Scientist: The target is a sigma-70 family RNA polymerase sigma factor from Microbacteriaceae.

Target sequence: MTAEAAAVPAVRHVSVATALNVPNFVEREAPALLDYFGRRVPAEDAADLLGETLVVVWRRVSVIPNDETRARMWLYGVARKVLSGHRRSTKRQTALAEKLRLELSVQPVHEATEFDRVREQIAQLPEIDREIIGLVYWEGFSLTEVAGILGMRPATVRSRHARARATLRLALGT

Starting minibinder: MEEAIRAFKKQFKTFRREKLAEVKARMREVRESSPPPDDPERVDEEKREIYREFLRKLIKFLIELFEELMKLRAAR

Here is the predicted structure of the unmutated complex.
């Protein structure tokens, strides 16, 4: 059985013998990270979560892996923890925050239709399957890396990924 | 250190709120422009560009603030 590893190559870059340049790493990763949050929360909340993530990066700069692939995995582990904290806090938020979000609901997307259809179908998957598909499709992680980020067994990630892809294939009519 | 983080968060939230208000105003202007038989695809592209610009400004401002935090860490 062909694994999805070929579709999302695991890049192991031998870094120069120096430590990761954290400001440059953050600058490179910030747009993708903002998109990650934006697919899960309103734009203003996404920006705030990016800020919270950068605070964690700053506080824990000494433990960031020097390897870019592992640093990126670490970064998304942080982002997920920040997102979880936000979701717990949001349960206590008022209708005012919800009203402001609705006023901004006209969220532009790229060149329209192919990404809109895929995003809508992914939104209908169970939450964990959405996360697996998104991390592979948008963030470009391998299934092994996704397993590491999510703290799941690789076999479980592979199985759920295969089923989610089959579901999406049926829904998109291909 | 906690004071710097608090200032970071406050400055960013203030900037975000101001820029978001600007975006909402620009979106209203696009929607309330005289309603001729317009090309809907052109209107959608205008809205998308307004959001891209907003996101670029947000990211740029966040990175500037993060670099200031990094300078404080290096000074210790």

Colleague: All structures and outcomes here are computed, not measured, with each effect judged by comparing how predicted interfaces score.

Scientist: What happens with methionine in place of the binder's Leu20 and tyrosine in place of its Met27?

Colleague: The design outperforms the start in silico by a wide margin, and both substitutions are kept. In the binder's first helix, Leu20 rests against the target's Leu104, whereas Met20 meets the target's Glu44. Position 27 makes no lasting contact before or after. These contacts hardly explain the gain, and neither substitution can be credited alone.

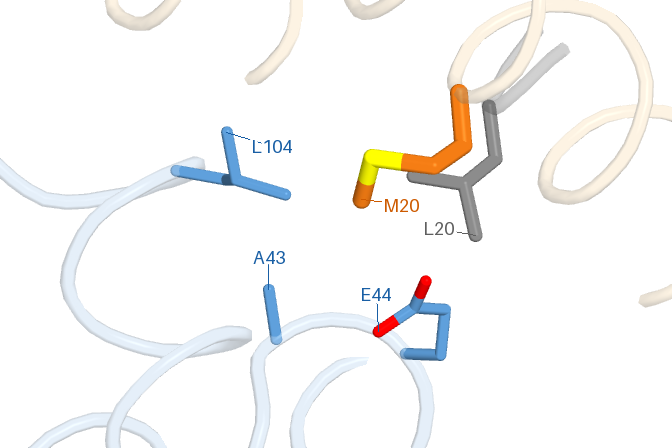
Methionine (orange) in place of the binder's Leu20 (gray), with target residues Ala43, Glu44 and Leu104 in blue. Each close-up shows one of several predicted models, with close polar atoms joined by dashes; only those that persist from model to model count as bonds in the text.

Scientist: And in the binder's second helix, glutamine in place of Glu45 with arginine in place of Ile63?

Colleague: That is far inferior by the score to the best design so far, so both are dropped. Ile63 lies against the target's Val26 and Glu27. Arginine forms a salt bridge with Glu27 and a hydrogen bond to the target's Asn24, but loses Val26. Nonpolar contact may matter more here, though position 45, despite having no steady partner, could contribute.

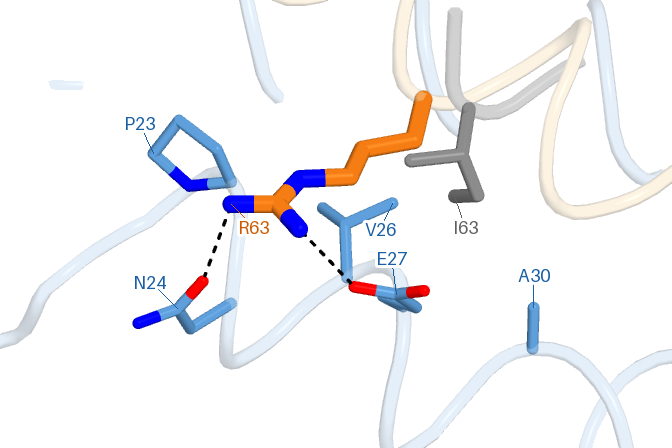
Arginine in place of the binder's Ile63, with target residues including Asn24, Val26 and Glu27.

Scientist: What about tryptophan in place of Leu69, further along that helix?

Colleague: The calculation disfavors it, and leucine stays. Both residues touch the target's Trp58 and hydrogen-bond to it through their backbone. Tryptophan also reaches the target's Val55, but the binder's Phe66 trades the target's Leu54 for Pro23, and the binder's Arg73 no longer leans on Trp58. The bulky ring may disturb its neighbors.

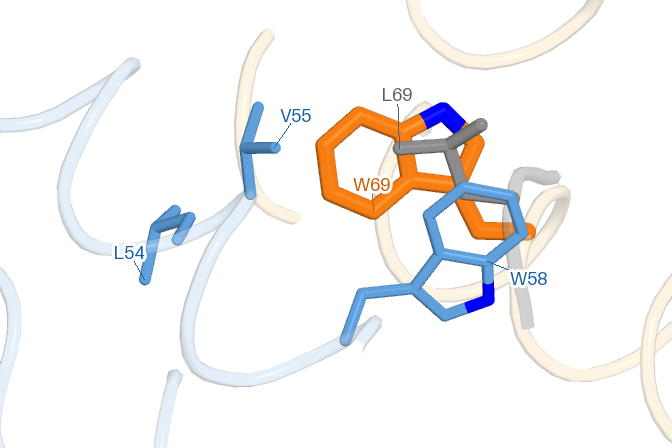
Tryptophan in place of the binder's Leu69, with target residues Leu54, Val55 and Trp58.

Scientist: And lysine in place of the same Leu69?

Colleague: It underperforms heavily in silico and is discarded. The binder can no longer be placed reliably, so there are no new contacts to interpret. A charge is plausibly unwelcome where leucine covers the ring of the target's Trp58.

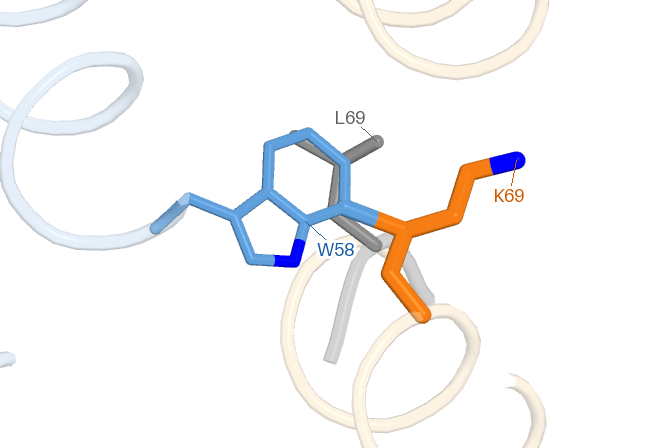
Lysine in place of the binder's Leu69, with the target's Trp58.

Scientist: How does phenylalanine in place of Tyr51 fare, also in the binder's second helix?

Colleague: That design is expected to be a much weaker binder, so tyrosine remains. Either ring sits against the target's Ala43. Only a hydroxyl group is removed, and the contacts do not explain the cost.

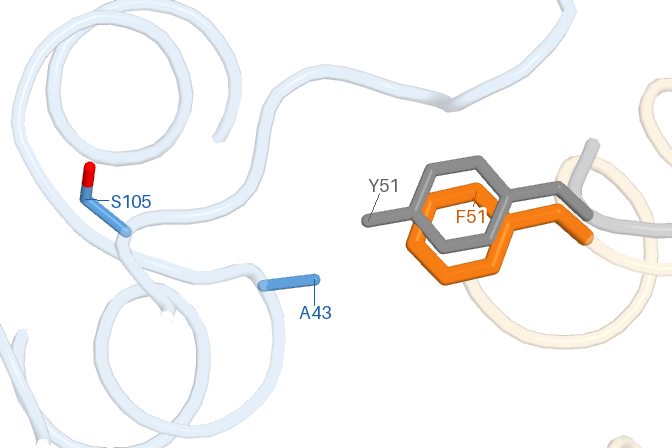
Phenylalanine in place of the binder's Tyr51, with target residues Ala43 and Ser105.

Scientist: What does leucine in place of Arg73 do, near the binder's C-terminus?

Colleague: It scores about level with the best design so far and is not adopted. Leucine gives up arginine's hydrogen bond to the backbone of the target's Trp58, but still touches that residue and Val61. Meanwhile the binder's Arg16 settles against the target's Asp48. The lost hydrogen bond appears dispensable.

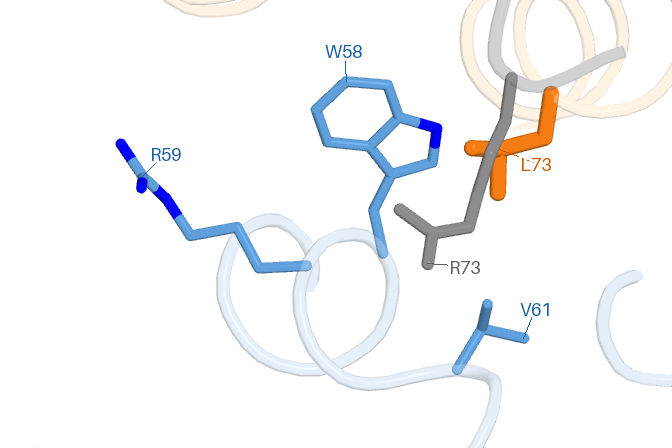
Leucine in place of the binder's Arg73, with target residues Trp58, Arg59 and Val61.

Scientist: Suppose the binder has phenylalanine in place of Leu69.

Colleague: The calculation strongly disfavors that, and leucine is retained. The backbone hydrogen bond to the target's Trp58 survives, but the side chain no longer nestles against it, although the binder's Glu67 gains contact with the target's Pro23. This spot seems to need a particular shape as well as hydrophobicity.

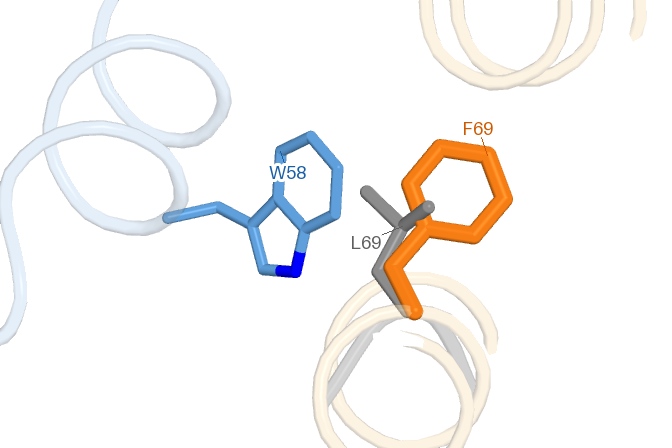
Phenylalanine in place of the binder's Leu69, with the target's Trp58.

Scientist: And methionine in place of Ile59, midway along the binder's second helix?

Colleague: It is superior by the score and becomes the best design so far. Methionine keeps isoleucine's contacts with the target's Ala30, Pro31 and Leu34 and adds Leu50, so its longer, flexible chain probably fills this hydrophobic patch better. Other contacts shift too. The binder's Tyr51 gains a hydrogen bond to the backbone of the target's Glu44, for instance, while its Arg16 and Met20 lose touch with that residue.

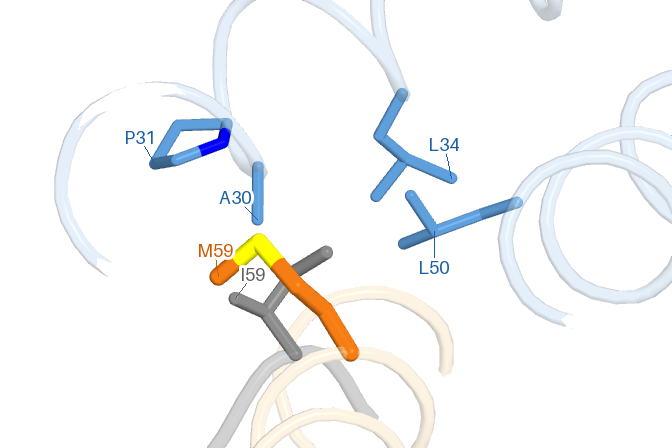
Methionine in place of the binder's Ile59, with target residues Ala30, Pro31, Leu34 and Leu50.

Scientist: What comes of glutamate in place of Arg17, in the binder's first helix?

Colleague: The calculation has no real preference, so arginine stays. Neither side chain consistently engages the target, which may be why reversing the charge matters so little.

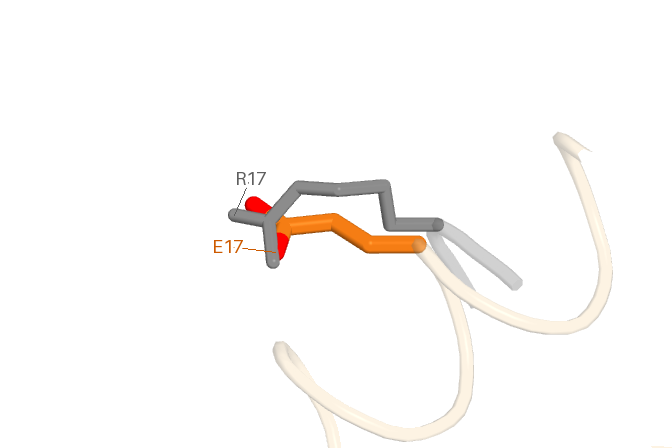
Glutamate in place of the binder's Arg17, with no target residue near enough to show.

Scientist: And aspartate in place of Glu41, in its second helix?

Colleague: It performs about equally in silico and is not carried forward. The side chain gets shorter, keeps its charge, and has no stable target contact either way.

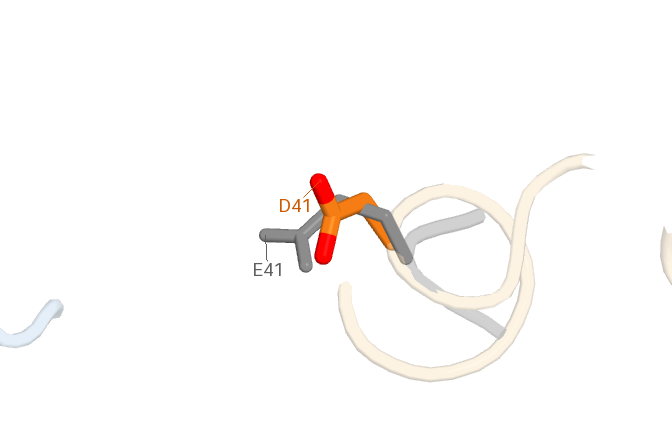
Aspartate in place of the binder's Glu41, with the earlier binder overlaid on the new pose and no target residue close enough to draw.

Scientist: How about tyrosine in place of Phe12, in the binder's first helix?

Colleague: This design is expected to be a stronger binder, and the substitution is kept. The ring still lies against the target's Ala47 and Asp48, and now hydrogen-bonds to both the backbone and the side chain of Asp48. The gain likely comes from giving a hydroxyl polar partners while preserving the ring's fit.

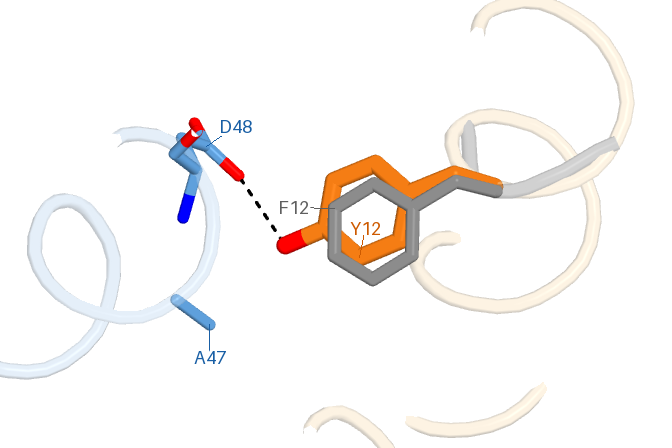
Tyrosine in place of the binder's Phe12, with target residues Ala47 and Asp48.

Scientist: What if the binder has aspartate in place of Met1 together with phenylalanine in place of Leu69?

Colleague: By the score it is far inferior, and neither is kept. At the N-terminus, aspartate touches the target's Trp58 as methionine does. Phe69 again loses side-chain contact with Trp58, and among other shifts the binder's Phe8 leaves the target's Gly51. Phe69 alone is already costly in an earlier design, so it may account for the drop, leaving the effect of Asp1 unclear.

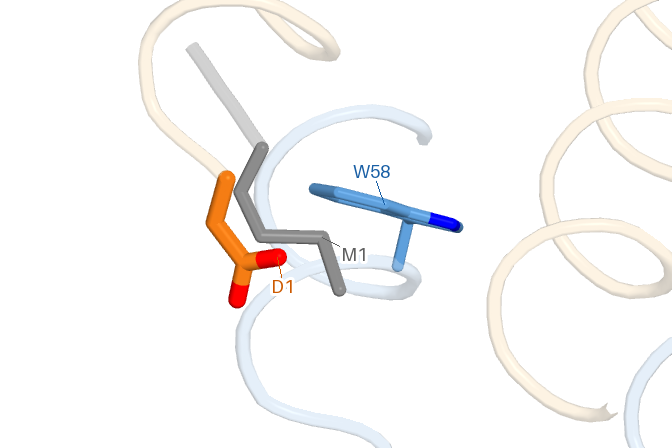
Aspartate in place of the binder's Met1, with the target's Trp58.

Scientist: And phenylalanine in place of the binder's Met20, with leucine in place of its Tyr51?

Colleague: That roughly ties with the best design so far, which stands. Met20 has no steady partner at this stage, while Phe20 reaches the target's Leu100 and Leu104. Leu51 keeps the target's Ala43 but loses Val106 and the hydrogen bond to the Glu44 backbone. A gain may offset a loss, but the effects cannot be separated.

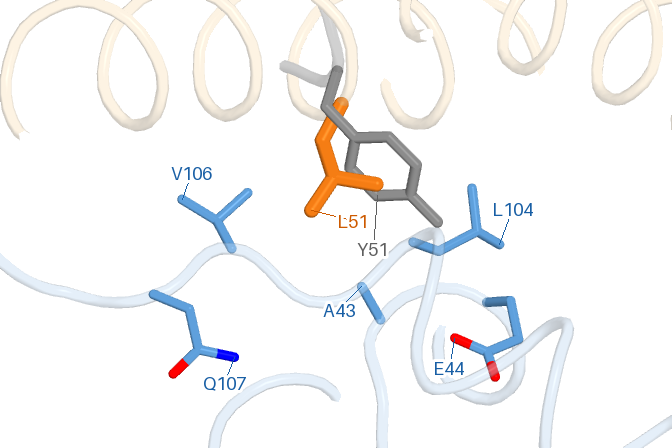
Leucine in place of the binder's Tyr51, with target residues including Ala43, Glu44 and Val106.

Scientist: What about lysine in place of the binder's Arg73?

Colleague: Predicted binding is essentially unchanged, and arginine remains. Lysine preserves the positive charge, the hydrogen bond to the backbone of the target's Trp58 and the contact with its Val61, and also leans on Trp58. The two seem interchangeable here.

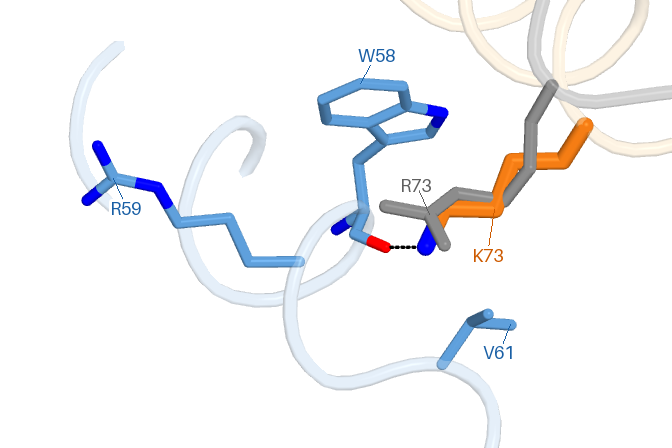
Lysine in place of the binder's Arg73, with target residues Trp58, Arg59 and Val61.

Scientist: And valine in place of Ile5, in the binder's first helix?

Colleague: It is neither favored nor disfavored, so isoleucine stays. The smaller side chain still meets the target's Val55 and Trp58 but no longer its Arg59, suggesting that this contact adds little.

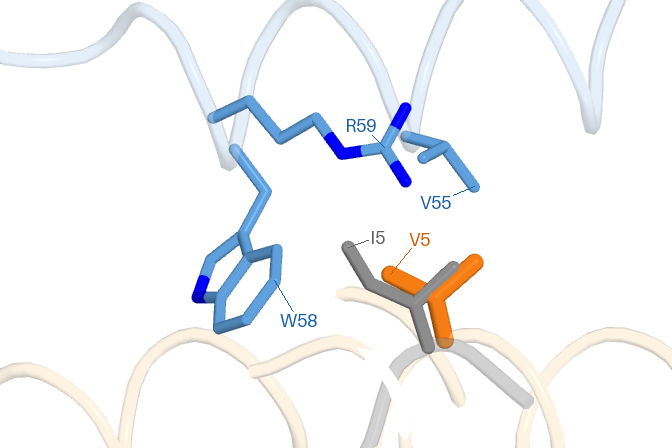
Valine in place of the binder's Ile5, with target residues Val55, Trp58 and Arg59.

Scientist: How does the binder do with isoleucine in place of Phe8 and valine in place of Arg73?

Colleague: It underperforms by a large margin in silico, and both are dropped. Phe8, in the first helix, covers the target's Gly51 and Val55, while isoleucine makes no lasting contact. Val73 touches the target's Trp58 but loses Val61 and the hydrogen bond to the Trp58 backbone. Glycine leaves room for a large ring, and position 73 tolerates leucine and lysine, so losing Phe8 is the likelier cause, though valine may share the blame.

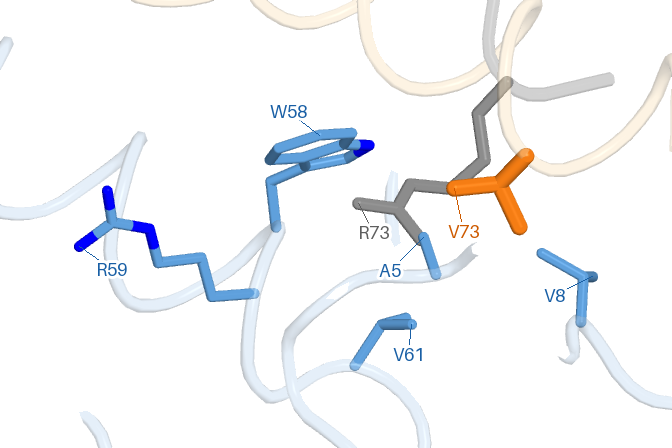
Valine in place of the binder's Arg73, with target residues including Trp58, Arg59 and Val61.

Scientist: Which design is best overall?

Colleague: The one with tyrosine in place of Phe12, methionine in place of Leu20, tyrosine in place of Met27 and methionine in place of Ile59. It is far superior to the start by the score, and its interface is predicted with confidence.

Its sequence: MEEAIRAFKKQYKTFRREKMAEVKARYREVRESSPPPDDPERVDEEKREIYREFLRKLMKFLIELFEELMKLRAAR

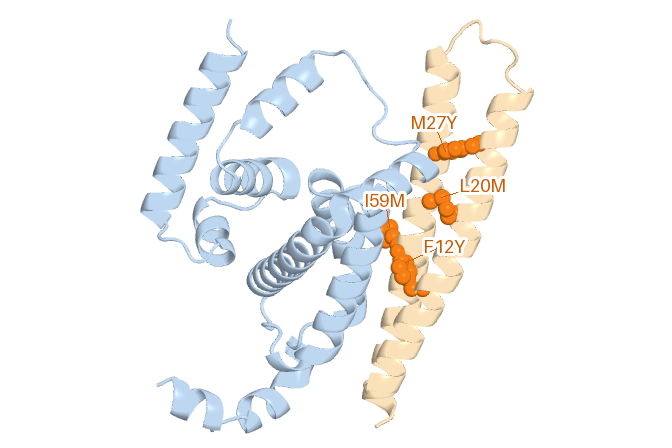
The whole final complex, with the target pale blue, the binder pale orange and the side chains that differ from the start as orange spheres.

Scientist: So what does this target want from a binder?

Colleague: The predictions favor a largely hydrophobic face built from two helices. On the first, they favor tyrosine at 12 to hydrogen-bond with the target's Asp48, probably an aromatic ring at 8 over the target's Gly51 and Val55, and either isoleucine or valine at 5. Met20 and Tyr27 are favored as a pair, with Tyr27 touching the target's Val106 in the final complex.

On the second helix, they favor methionine at 59 reaching the target's Leu50, leucine at 69 against its Trp58, and tyrosine over phenylalanine at 51. The binder's Leu62, Phe66 and Met70 extend the nonpolar face, and its Glu2 and Arg16 form salt bridges with the target's Arg59 and Asp48 respectively, though no substitution tests these.

Binder position 73 accepts arginine, lysine or leucine, and the substitutions at 17 and 41 make little difference. The predictions argue against aromatic residues or lysine at 69 and, less certainly because each comes with another substitution, against arginine at 63 and isoleucine at 8.